The starting design is a 63-residue minibinder that lays its β-strands against a radical SAM protein from Verrucomicrobiota.

Target sequence: MDVSGDGHRHAATTKLEVAMGLETAHPQVLEKLNKRMTLDQFRRAAEFLRKNELALRVFILVKPPFLDETEALLWAKRSIDFAFDCGATVVSLIPTRFGNGALEALAEHGDFFPPKVATLEAALEYGVGLRRGRAFADLWDLQKFADCPACFEQRRARLLEMNLGQAVPARVVCGRCREGLPGNGTSALH

Starting design: DTERFLELEDDDGIILRLYISLDEDGNWVVKIIIYDEKTGEEREQEVTVTPSQPIVRIDLDLR

Predicted structure:
């Protein structure tokens, strides 16, 4: 059809996606993680990708060091907002894991404790619910983050459902977490 | 003719260059060069993107 060699329809079926690790939009935590790229430099790289019509996937840590549980959810939401503001089509939420010695050392000093499953669940719910792109939680070895045996499997199933369907199902309500947890709300995070 | 270029420099003299181009077979080629002005050290990563590997991870950690 197009004698100009335009190829528009063929090109529209082939996509290149570039993945970039953000970690966190918290500027002080980002600096403490010894991440040399600033948020402004991340934006500039993201804009370059956007100008070249490349899709962007952003990796976000849920509850990096130096944050408590409440701050972790707040900053996961802010990091998701930042990633989509930079033009990401996909965000991947990674619960921060032990495994490299550095986090173990920080934990000994009280600067790190892994996120709760409910915190990851709330972050994913936020990302999927924005409808600004797709959001996924990394569910590898998720039992290591479990803090309530009564609701863990339900929350794991809900996380998987959100990953696969990109829709927010009804929240898990657990009576035991309510009795065993500090003054958390009565929604999915209890 | 489709090569695009990004350069970022931090306050420590670390320079990141990102190139995106098409090769002769029409595959995307993504090249990342990290250069340390203070030591003269250079690291390079190049990935040719094919249908079986449609995602390129950019590690923008300048250390």
């Amino acid at each position: 059809m197009d004698v100009s060699g335009d190829g528009h329809r063929h090109a529209a079926t082939t996509k290149l996606e570039v993945a970039m690790g953000l970690e966190t939009a918290h500027p002080q935590v980002l600096e403490k993680l010894n991440k040399r790229m600033t948020l402004d430099q991340f934006r500039r790289a993201a804009e370059f990708l956007r100008k070249n019509e490349l899709a962007l996937r952003v990796f976000i840590l849920v509850k990096p060091p130096f944050l408590d549980e409440t701050e972790a959810l707040l900053w996961a939401k802010r990091s998701i907002d930042f990633a989509f503001d930079c033009g990401a089509t996909v965000v991947s939420l990674i619960p921060t894991r032990f495994g490299n010695g550095a986090l173990e050392a920080l934990a000994e000093h009280g600067d790190f404790f892994p996120p709760k499953v409910a915190t990851l669940e709330a972050a994913l719910e936020y990302g999927v619910g924005l409808r600004r792109g797709r959001a996924f939680a990394d569910l590898w070895d998720l039992q290591k983050f479990a803090d309530c045996p009564a609701c863990f499997e339900q929350r794991r199933a809900r996380l998987l459902e959100m990953n696969l369907g990109q829709a927010v199902p009804a929240r898990v309500v657990c009576g035991r977490c309510r009795e065993g947890l500090p003054g958390n709300g009565t929604s999915a995070l209890h | 003719d489709t090569e695009r270029f990004l350069e970022l420099e931090d306050d420590d003299g670390i320079i990141l260059r990102l190139y995106i181009s098409l090769d002769e077979d029409g595959n995307w080629v993504v090249k990342i060069i990290i250069y340390d002005e203070k030591t003269g050290e250079e690291r390079e990563q190049e990935v040719t993107v094919t249908p079986s590997q449609p995602i390129v991870r950019i590690d923008l950690d300048l250390r």

Binder V56 and I58, in strand 5, pair backbone to backbone with the target strand carrying E17 and A19. Binder R4 and L6 in strand 1, with L18 and I20 in strand 2, gather around F48 on a target helix. All structures and binding outcomes here come from prediction, not measurement.

The first mutant, L18N, replaces a leucine resting on target F48. Judged against the starting design, it confers diminished predicted binding. No reliable pose emerges, probably because a polar amide is a poor partner for the aromatic ring.

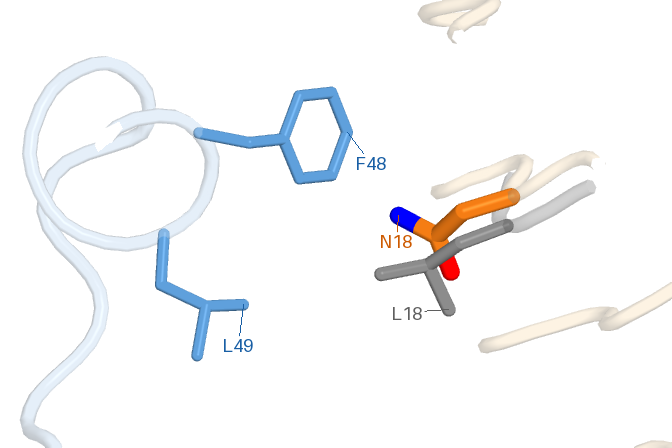
L18N overlaid on the earlier pose near target F48 and L49, with the old side chain gray, the new one orange and target residues blue. Dashes in these pictures mark polar contacts in a single prediction; the text follows the consensus of the predictions, so the two can differ.

R4K and D10N alter strand 1, where R4 meets target F48 and hydrogen-bonds to N52, and D10 grazes target R36 and Q41. When the pair is modeled, the complex is essentially unaffected. K4 packs against target F48 and N52, while N10 stays peripheral. Lysine's similarly long, flexible chain may stand in for arginine. Neither change is kept.

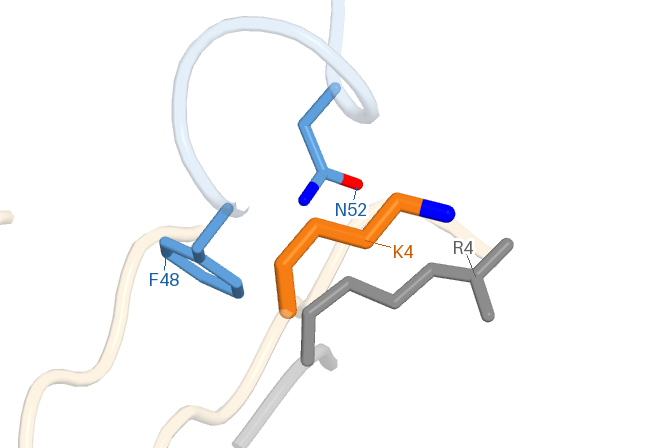
R4K beside target F48 and N52.

V56P changes a strand 5 residue whose backbone bonds to target E17 and A19. This mutant is predicted to bind less tightly than the starting design. Its placement is uncertain, plausibly because proline lacks the amide hydrogen needed for strand pairing.

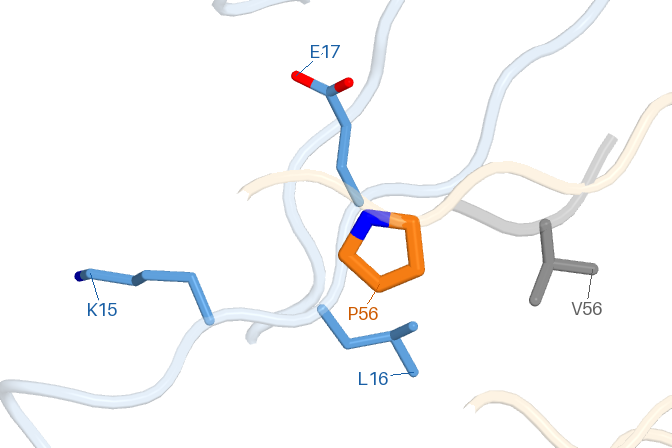
V56P overlaid on the earlier pose near target K15, L16 and E17.

R4Y puts a ring in place of the arginine touching target F48 and N52. Against the starting design, it diminishes computed binding. The binder finds no dependable position, suggesting that rigid tyrosine cannot fit where arginine and lysine do.

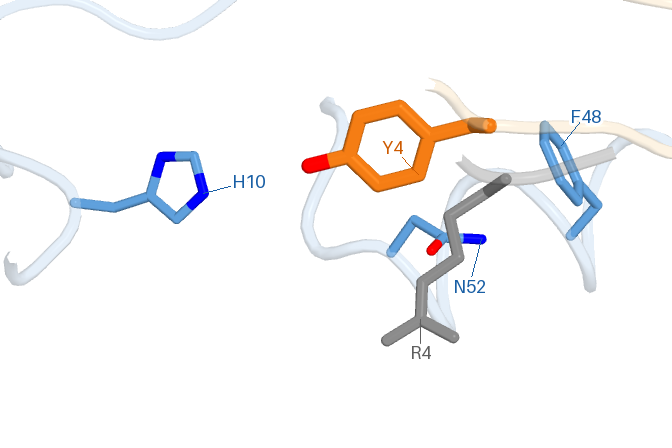
R4Y with target H10, F48 and N52.

L18F enlarges a contact with target F48, while R63Y replaces a terminal arginine lying against the like-charged target R36. When both are modeled, the complex is destabilized. No clear pose remains. Crowding at position 18 may outweigh any relief of repulsion, but the two effects are not separated.

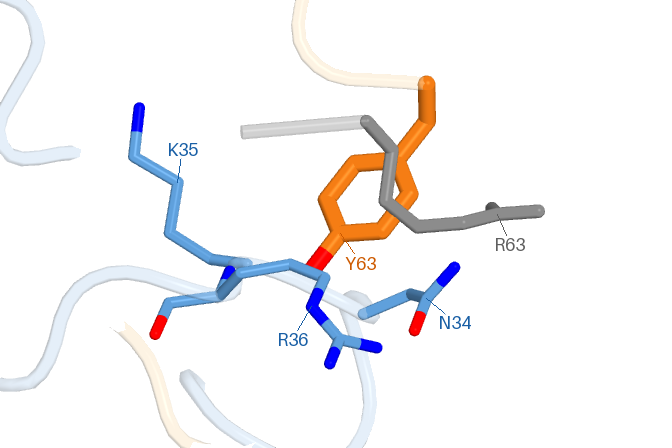
R63Y overlaid on the earlier pose near target N34, K35 and R36.

D10E lengthens a strand 1 side chain that only brushes target R36 and Q41. The mutant is expected to bind less tightly than the starting design. It cannot be placed reliably, which such marginal contacts do not explain.

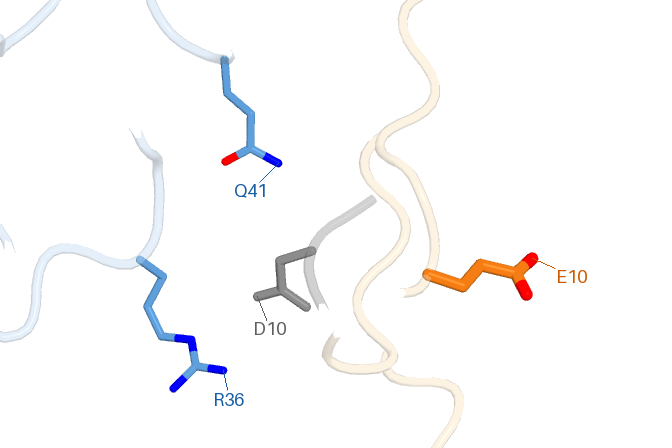
D10E overlaid on the earlier pose near target R36 and Q41.

F5M replaces a strand 1 phenylalanine in glancing contact with target F48. Judged against the starting design, it confers greatly improved predicted binding and becomes the current lead. M5 remains marginal, but binder W28 now meets target L54. The benefit may be indirect, with the flexible methionine letting the sheet settle differently.

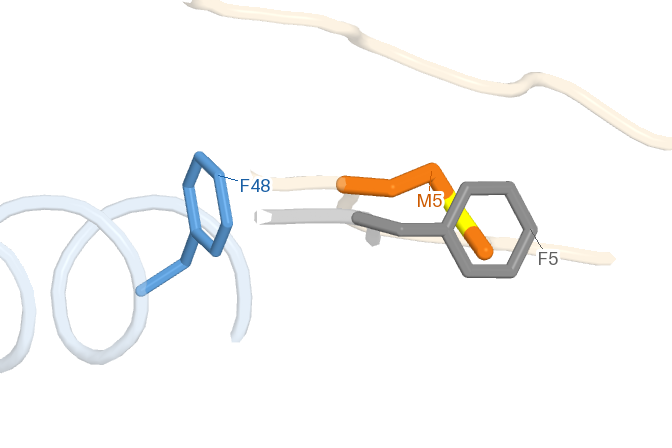
F5M beside target F48.

L60F enlarges a loop residue nestled against target M20 and M37. When it is modeled, the complex is destabilized relative to the current lead. F60 keeps both partners, but binder I58 loses target M20, so the ring may crowd out neighboring packing.

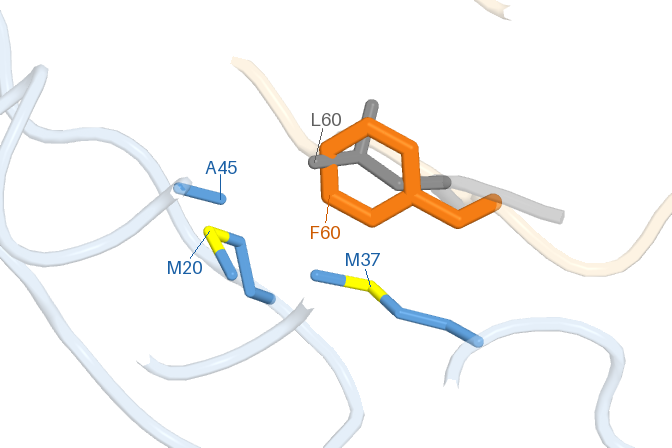
L60F with target M20, M37 and A45.

L16R changes a strand 2 leucine with no consistent target contact. This mutant is predicted to bind more tightly than the current lead and replaces it. R16 lightly touches target R36, M37 and Q41. Binder W28 moves from target L54 to T14 and K15, binder I20 gains packing with target F48, and binder L60 loses target M20. These rearrangements may matter more than the arginine's own contacts.

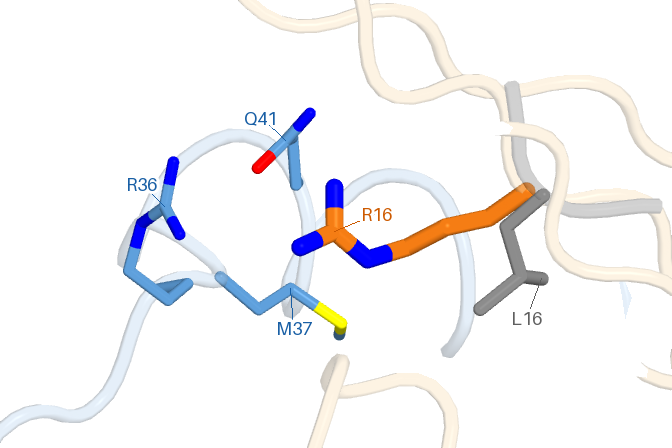
L16R with target R36, M37 and Q41.

I20V and W28L shrink two side chains: I20 touches target F48 and L54, and W28, in strand 3, lies along target T14, K15 and L16. Against the current lead, they sharply diminish predicted binding. No trustworthy pose results. Lost packing is a likely cause, though this mutant alone cannot assign it to either change.

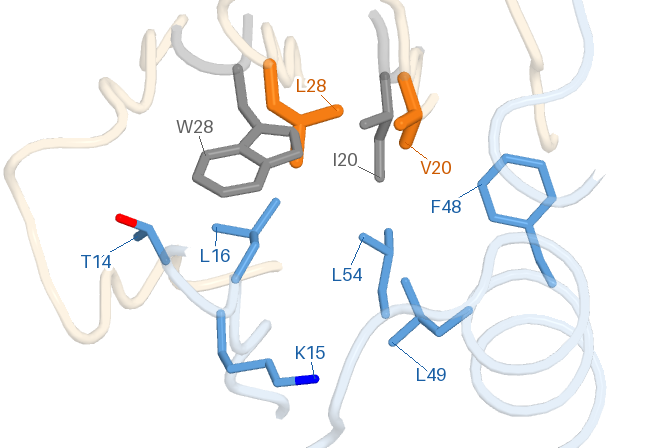
W28L and I20V with target T14, K15, L16, F48, L49 and L54.

R16Q replaces the arginine skimming target R36, M37 and Q41, and L60F replaces the leucine on target M37. When they are modeled together, the complex is strongly destabilized. Q16 grazes only target R36, and F60 retains target M37. Binder D12 loses its salt bridge to target R36, and binder W28 returns from target T14 and K15 to L54. L60F is unfavorable alone, and removing the arginine probably adds to the cost.

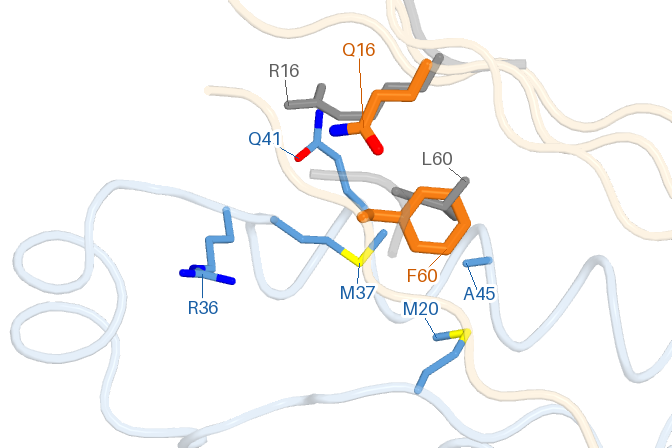
L60F and R16Q with target M20, R36, M37 and Q41.

W28H and L60M replace the tryptophan along target T14, K15 and L16 and the leucine on target M37. The mutant is expected to bind more tightly than the current lead, and both changes are carried forward. H28 hydrogen-bonds to the backbone of target N52 and touches L54, while M60 reaches target M20 and M37. Binder R16 gains a hydrogen bond to the target K35 backbone, although binder D12 loses its salt bridge. A compact polar ring and a pliable methionine may each help, but neither is tested alone.

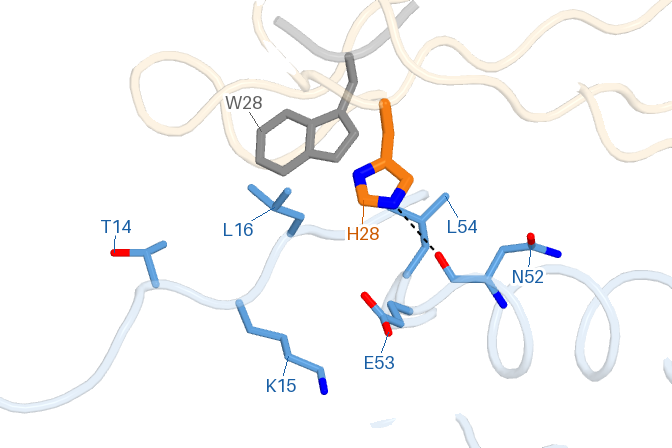
W28H with target T14, K15, L16, N52, E53 and L54.

Q53N alters a loop residue without lasting target contact, and V56Q replaces the valine that pairs with target E17 and A19 and rests on V18. Judged against the current lead, they confer much weaker computed binding. The pose shifts: the Q56 backbone now pairs with target K15 and E17, binder R16 loses its hydrogen bond, and N53 stays unengaged. Losing valine, which favors strands, plausibly lets the pairing slip, though Q53N may contribute.

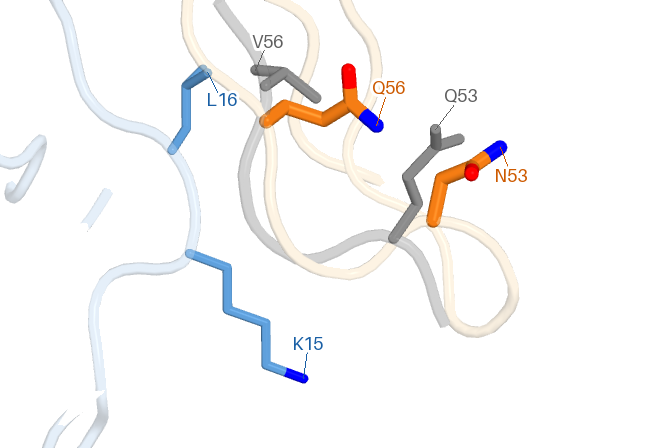
V56Q and Q53N near target K15 and L16, with the old binder overlaid on the new pose.

R4K and I20V change the arginine on target F48 and the isoleucine on target F48, L49 and N52. When they are modeled, the complex is about as stable as before, and the current lead stands. K4 touches target F48 and N52, and V20 trades target L49 for L54. Both conservative changes appear to keep this patch covered.

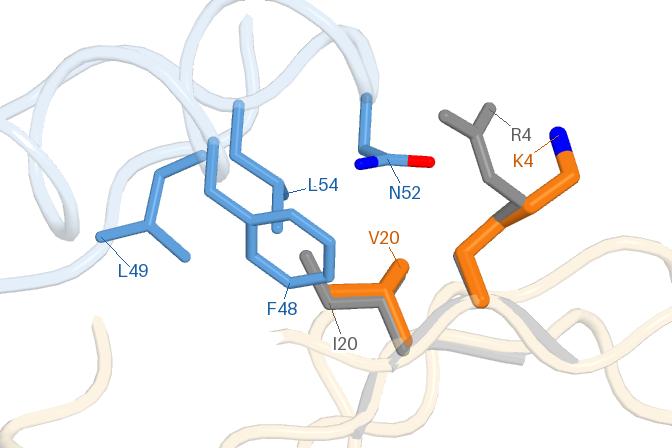
I20V and R4K with target F48, L49, N52 and L54.

I20V alone trims the same isoleucine on target F48, L49 and N52. This mutant is predicted to bind about as tightly as the current lead and is not kept. V20 meets target F48, N52 and L54, while binder L18 picks up target L49, perhaps compensating. This tolerance points to W28L as the costlier half of the earlier pair, although the background differs.

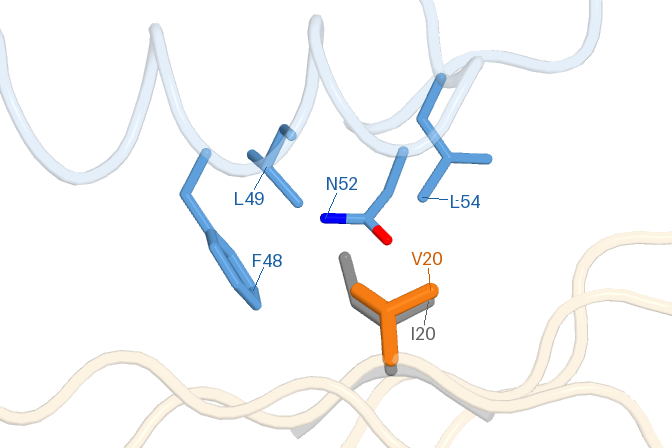
I20V with target F48, L49, N52 and L54.

The best design carries F5M, L16R, W28H and L60M. Its interface is confidently modeled, and its predicted binding is far better than that of the starting design.

Final design: DTERMLELEDDDGIIRRLYISLDEDGNHVVKIIIYDEKTGEEREQEVTVTPSQPIVRIDMDLR

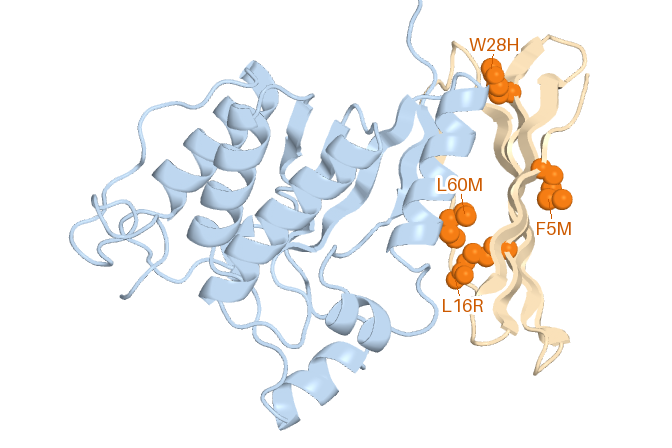
The final complex, with the target pale blue, the binder pale orange and the changed side chains as orange spheres.

The predictions favor a binder that pairs strand 5 with target E17 and A19 through V56 and I58, and surrounds target F48 with binder positions 4, 6, 18 and 20. That patch suits arginine or lysine at 4, leucine at 18, and isoleucine or valine at 20, alongside the unvaried L6. Nearby, they favor methionine at binder position 5 and arginine at 16, which reaches the target K35 backbone. Histidine at 28 and methionine at 60 are favored as a pair, the first engaging target N52 and L54 and the second target M20 and M37.

The single changes to avoid are tyrosine at binder position 4, glutamate at 10, asparagine at 18, proline at 56 and phenylalanine at 60. Glutamine at 16 or 56, leucine at 28, and aromatic residues at 18 or 63 are also suspect, though they appear only in double mutants.